Researcher: This site on ApaG, a Co2+/Mg2+ efflux protein from a Marinimicrobia bacterium, mixes aromatic and aliphatic side chains with charged ones across strands and loops. How does a minibinder cover the greasy parts while satisfying their polar neighbours?

The target sequence is: MKNNVIITVKSKYLADKSLPQKSYFLFSYKVNILNKRADSVRLISRYWNIIDGDGNNEDIYGPGVVGQQPWIKKNERFEYTSYCPLKTPIGKMGGAFQMTKDEIEFFDVPILHFELAANQELN

The starting binder, 83 residues long, is: MSVEEKKLREGARALVKYAEEVFEEYADEIDDEAVDKQVASIFKYAEEKGDKIEGLELLKGKSAAEIFFYIFEVAKEDGKSLV

Here is the predicted structure of the unmutated complex.
Amino acid sequence: MKNNVIITVKSKYLADKSLPQKSYFLFSYKVNILNKRADSVRLISRYWNIIDGDGNNEDIYGPGVVGQQPWIKKNERFEYTSYCPLKTPIGKMGGAFQMTKDEIEFFDVPILHFELAANQELN
Amino acid sequence: MSVEEKKLREGARALVKYAEEVFEEYADEIDDEAVDKQVASIFKYAEEKGDKIEGLELLKGKSAAEIFFYIFEVAKEDGKSLV
Repeated sequence: MKNNVIITVKSKYLADKSLPQKSYFLFSYKVNILNKRADSVRLISRYWNIIDGDGNNEDIYGPGVVGQQPWIKKNERFEYTSYCPLKTPIGKMGGAFQMTKDEIEFFDVPILHFELAANQELN
Repeated sequence: MSVEEKKLREGARALVKYAEEVFEEYADEIDDEAVDKQVASIFKYAEEKGDKIEGLELLKGKSAAEIFFYIFEVAKEDGKSLV
């Protein structure tokens, strides 16, 4: 696979918006999509695989991202933030975006799993 | 499930579509304070639409964290993901 669409993700644990007593640990994640292709691409749908600290696996499919199916031009970036609740304070997230250059042929851009972890300081 | 819990979930279910709109609006801000602002906006949208949903008043008395918890829970129950 040629490296034509670059996806990076940064996550953050939102401690003050989590409810550990309900097994609810809220993370935010910021996605940056950089189109290094010679043509424009449109994001059509998302797939997320979420694995919690107990090994439970969840697959999520949805149209677009944050209510949008953006066209991303050559050398343009599209960035957005969303949320992922986990039942454990650690887990991981990964998946793929379905994209197209012409709304006729579709291809997946993989997103390597990244860690979601509540910070723990050891002194 | 208690009667109160059912009412909270019914109220949260009515807020899911407003949450989707608000998340789009606030896509550049994702700290703890952004969650508070988003919850306030979600309820503002519900009030502007004149929605009368069982449990909305009960839900307003909960913390922003609890409101997000219910919104994500009921969206998942309904086969809709906000992730």

Modeller: The structures, and whether each change helps or hurts binding, are computed predictions that no measurement has confirmed. Each round is compared with the parent, the best design so far, and its changes carry forward only if it ranks better.

Researcher: What does Q38F do in the binder's helix 2?

Modeller: It ranks worse. Q38 lies against target Y83 and hydrogen-bonds to it, whereas phenylalanine finds no lasting partner. The amide probably supplies a polar match that a plain ring cannot.

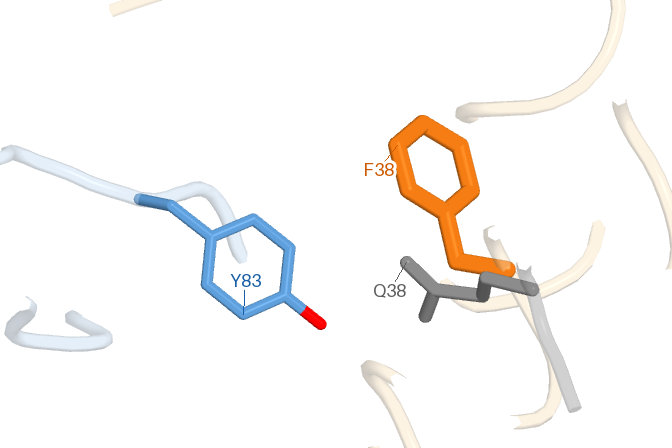
Q38F beside target Y83, with the old side chain gray, the new one orange and target residues blue. The close-ups each come from a single predicted structure, whose polar contacts are dashed; only those that persist from model to model count as bonds in the text.

Researcher: And F23S in helix 1 with F72Y in helix 4?

Modeller: The pair is computed to be unfavorable. Both phenylalanines rest on target Y83, and neither replacement does: serine only grazes target V66, while tyrosine keeps just the contact with target P85. Uncovering Y83 is a plausible cost, though the two effects cannot be separated.

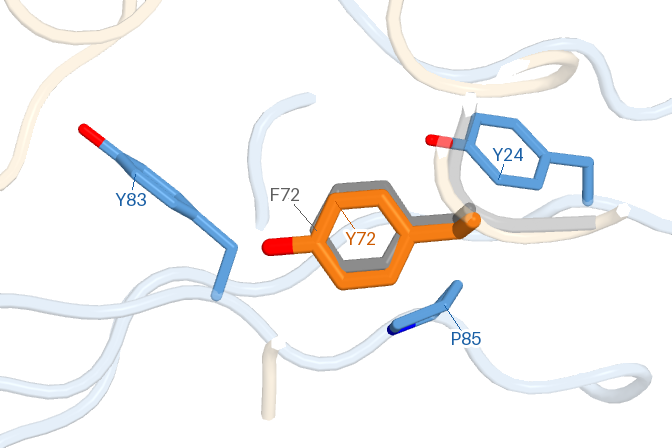
F72Y with target Y24, Y83 and P85.

Researcher: How does A65Y in helix 4 fare?

Modeller: It ranks far worse. Alanine nestles against target K17 and L19. Tyrosine reaches K17 and Y24 instead, while binder E66 and F69 lose L19, and F69 also loses target K22. The ring seems too bulky here.

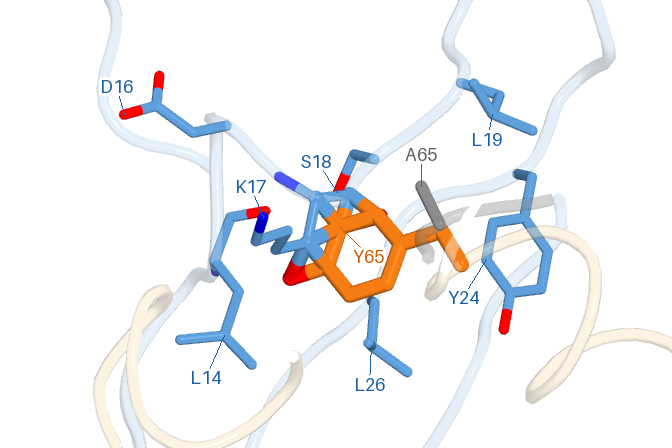
A65Y among target K17, L19, Y24 and their neighbours.

Researcher: What about A65N?

Modeller: The predicted effect is strongly negative. Asparagine keeps alanine's partners and adds a hydrogen bond to the backbone of target S18, but binder A64 loses target K17. Both replacements suggest that this position needs to stay small.

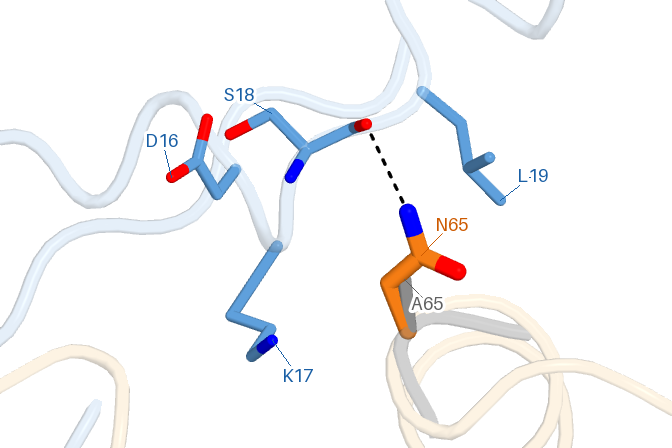
A65N with target D16, K17, S18 and L19.

Researcher: One turn along that helix, what does F69V do?

Modeller: It ranks about the same. Phenylalanine spans target L19, K22 and Y24, while valine touches only Y24. The ring's wider coverage appears dispensable.

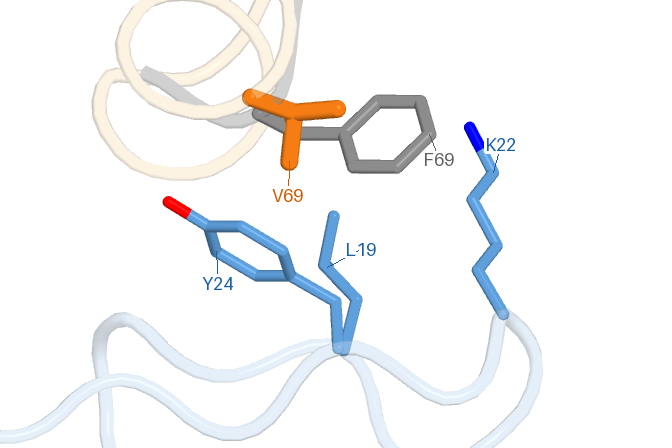
F69V beside target L19, K22 and Y24.

Researcher: Suppose F23I comes with D31Y, in the loop after helix 1?

Modeller: Together they are predicted to be harmless, with no gain. Isoleucine preserves the contact with target Y83, so a nonaromatic hydrophobe may suffice. Binder D31 only brushes target K12 and L14, and tyrosine there makes no persistent contact.

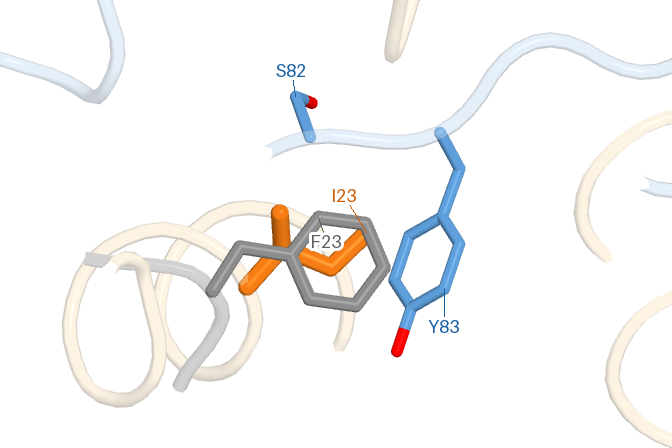
F23I with target S82 and Y83.

Researcher: And V39I in helix 2?

Modeller: The predicted effect is neutral. Neither side chain steadily touches the target, which probably explains why the extra carbon matters little.

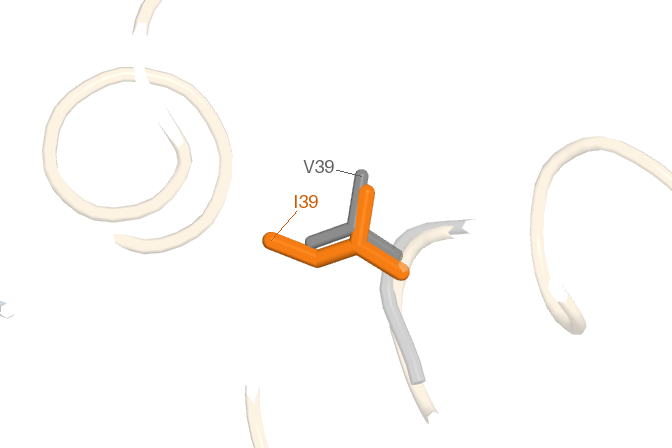
V39I, with no target residue near enough to draw.

Researcher: What happens with E24L in helix 1 and D36N in helix 2?

Modeller: That design is inferior by the score. Position 24 trades contact with target V66 for a backbone hydrogen bond with Y83, and position 36 loses its salt bridge to target K17. The binder also shifts, its A27 and I30 leaving target T81 for K17, so neither change can take the blame alone.

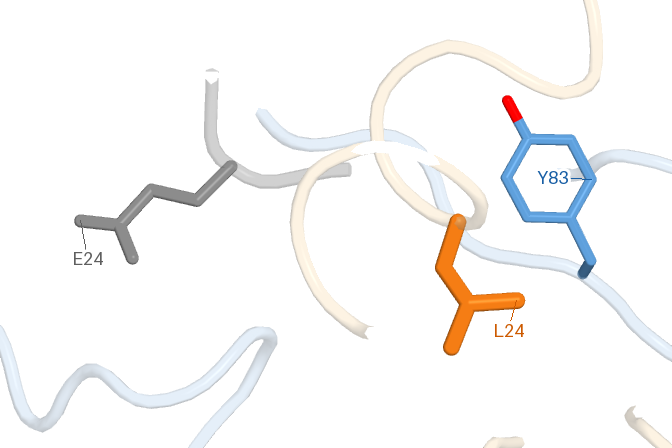
E24L near target Y83, with the old binder overlaid on the new pose.

Researcher: In the binder's tail, what about L82I?

Modeller: It ranks level with the parent. Leucine's backbone hydrogen bond with target S82 gives way to glancing contact with R46 and S82. Binder S81 loses target I60 but gains a hydrogen bond to R46, perhaps compensating.

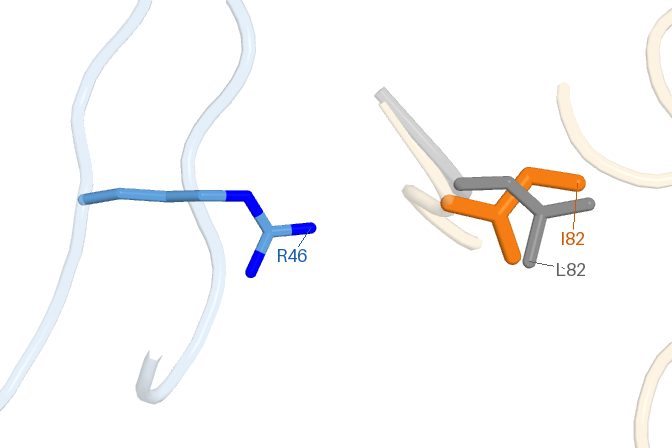
L82I beside target R46.

Researcher: And V83A, at the tip of the tail?

Modeller: It is computed to be neutral. Alanine gives up valine's contacts with target Y29, I60 and C84 but keeps the backbone hydrogen bond with R46. The main chain may matter more than the side chain here.

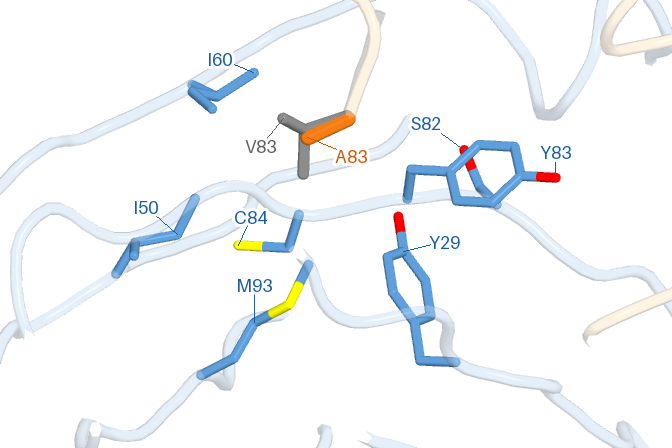
V83A among target Y29, I60, C84 and nearby residues.

Researcher: Back in helix 2, what does D36L do?

Modeller: It is predicted to be very harmful. The salt bridge to target K17 disappears, and leucine finds nothing steady in its place. Binder S81 also loses target I60, but the missing charge pair is the likeliest cause, consistent with the round containing D36N.

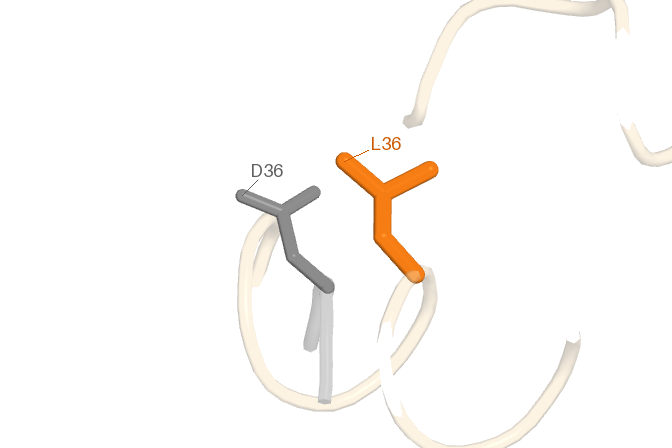
D36L, with the old binder overlaid on the new pose and no target residue near enough to draw.

Researcher: How about F69R?

Modeller: The ranking is essentially unchanged. Arginine gives up target L19 but stays against Y24, adding a backbone hydrogen bond there. It sits near the positive target K22, which now pairs with binder E66, so gains and losses may cancel.

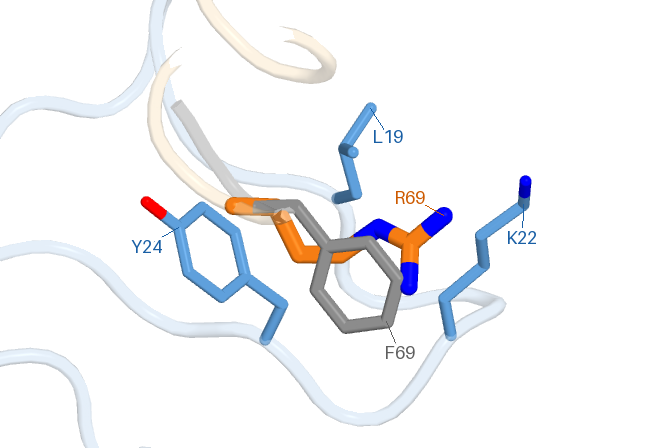
F69R with target L19, K22 and Y24.

Researcher: What does I30M do in the loop after helix 1?

Modeller: It ranks better and becomes the parent. Isoleucine touches target T81, whereas methionine lies across K10, S11, S28, Y29 and K30, with a backbone hydrogen bond to S28. Binder D28 also gains a backbone hydrogen bond with target K30. The longer, flexible side chain probably fits these strands better than a branched one.

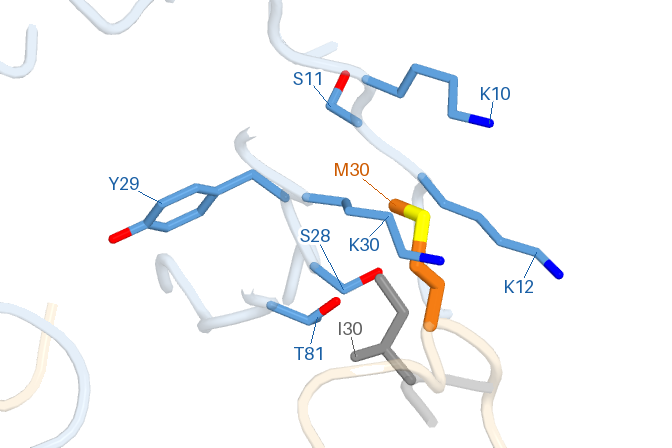
I30M among target K10, S11, K12, S28, Y29, K30 and T81.

Researcher: On that parent, what about E20N in helix 1 together with F69R?

Modeller: The combination is superior by the score, and both changes carry forward. E20 only skims target V66, while asparagine settles against V66 and G67. Arginine retains the interactions with target Y24 and drops L19, and binder E66 again pairs with target K22. Since F69R was neutral earlier, N20 may be the contributor, but the parent differs and E20N is never isolated.

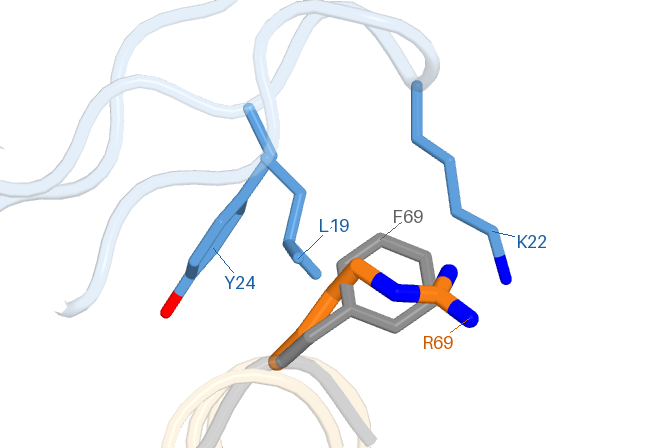
F69R beside target L19, K22 and Y24.

Researcher: What about S81D in the tail?

Modeller: It is computed to be highly unfavorable. Serine touches target I60 and makes a backbone hydrogen bond with R46. Aspartate exchanges both for a salt bridge to R46, which apparently cannot repay the lost fit or the cost of stripping water from a charge.

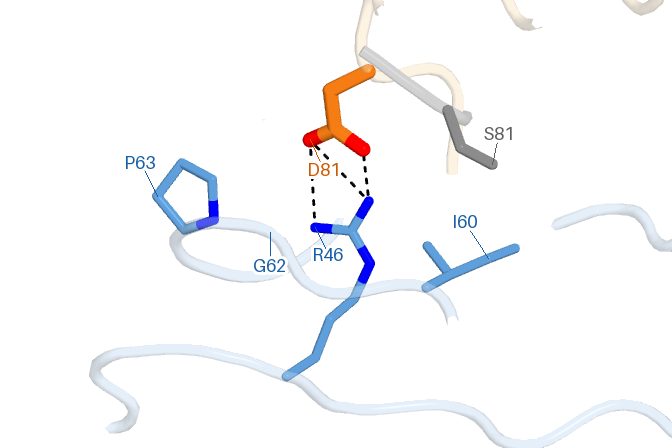
S81D with target R46, I60, G62 and P63.

Researcher: And D28Q, in the loop after helix 1?

Modeller: It ranks about the same, so the parent stays. Glutamine keeps the backbone hydrogen bond with target K30 and turns a like-charge encounter with E79 into a hydrogen bond. The contacts do not explain why this brings no gain.

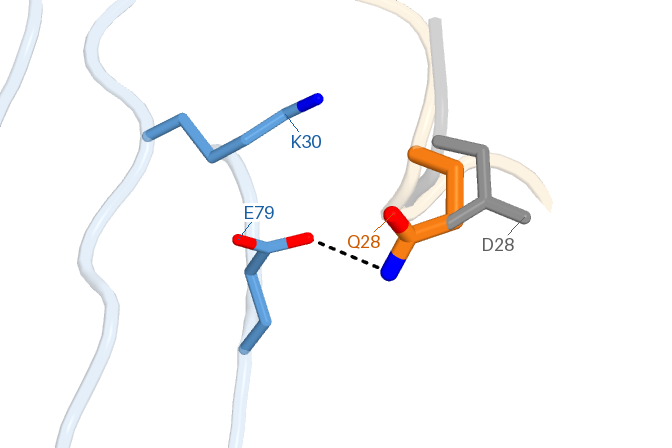
D28Q with target K30 and E79.

Researcher: How do D32Q in helix 2 and E66W in helix 4 fare together?

Modeller: Their predicted effect is negative. Glutamine still touches target L14, D16 and K17, but lacks aspartate's hydrogen bonds to the backbone of A15, D16 and K17. Tryptophan loses glutamate's contact with target L19 and its salt bridge to K22. Either loss could be responsible.

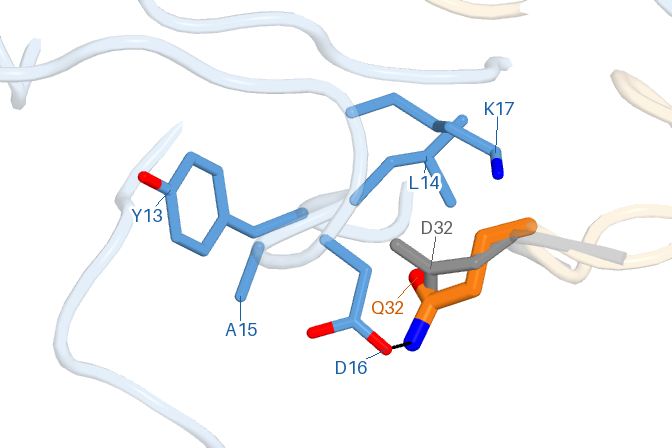
D32Q beside target Y13, L14, A15, D16 and K17.

Researcher: What about L82V with V83I in the tail?

Modeller: The pair ranks worse. Position 82 loses its backbone hydrogen bond with target S82. Position 83 keeps its bond with target R46 but moves from I60 and C84 to Y29, I50 and P85. Farther away, binder Q38 loses its hydrogen bond to target Y83, so the cost may extend beyond the tail.

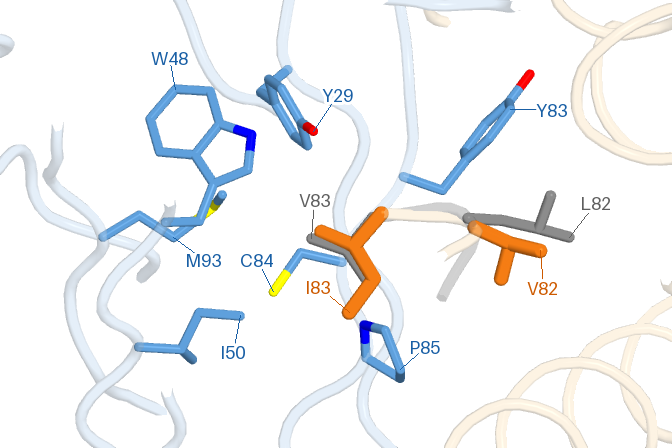
V83I and L82V with target Y29, I50, C84, P85 and their neighbours.

Researcher: Which design is best overall?

Modeller: The one carrying E20N, I30M and F69R. It ranks far better than the start, and its interface is predicted with confidence.

Its sequence is: MSVEEKKLREGARALVKYANEVFEEYADEMDDEAVDKQVASIFKYAEEKGDKIEGLELLKGKSAAEIFRYIFEVAKEDGKSLV

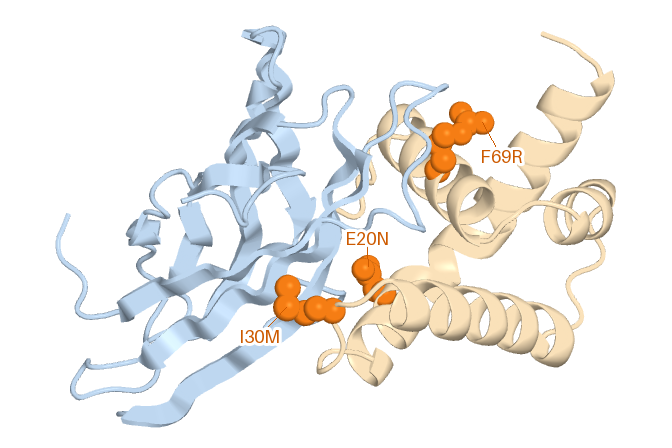
The final complex, with the target pale blue, the binder pale orange and side chains that differ from the start as orange spheres.

Researcher: So what does this target want from a binder?

Modeller: The predictions favor a close fit around the target's K17 loop, with aspartate at binder position 36 for the salt bridge and a small alanine at 65. Binder D32 and E66 look worth keeping, although they were only changed together. Around target Y83, the favored arrangement is glutamine at binder position 38, probably supported by hydrophobic side chains at 23 and 72.

Methionine at binder position 30 is preferred for reaching across the strands, and N20 with R69 is favorable as a pair, though 69 tolerates quite different side chains. In the tail, the predictions favor serine at 81, while L82I or V83A alone is tolerated.

They argue against enlarging position 65, removing the charge at 36, putting aspartate at 81, combining L82V with V83I, or replacing well-paired polar groups with greasy ones. An added hydrogen bond or salt bridge is not expected to help if it spoils the surrounding fit.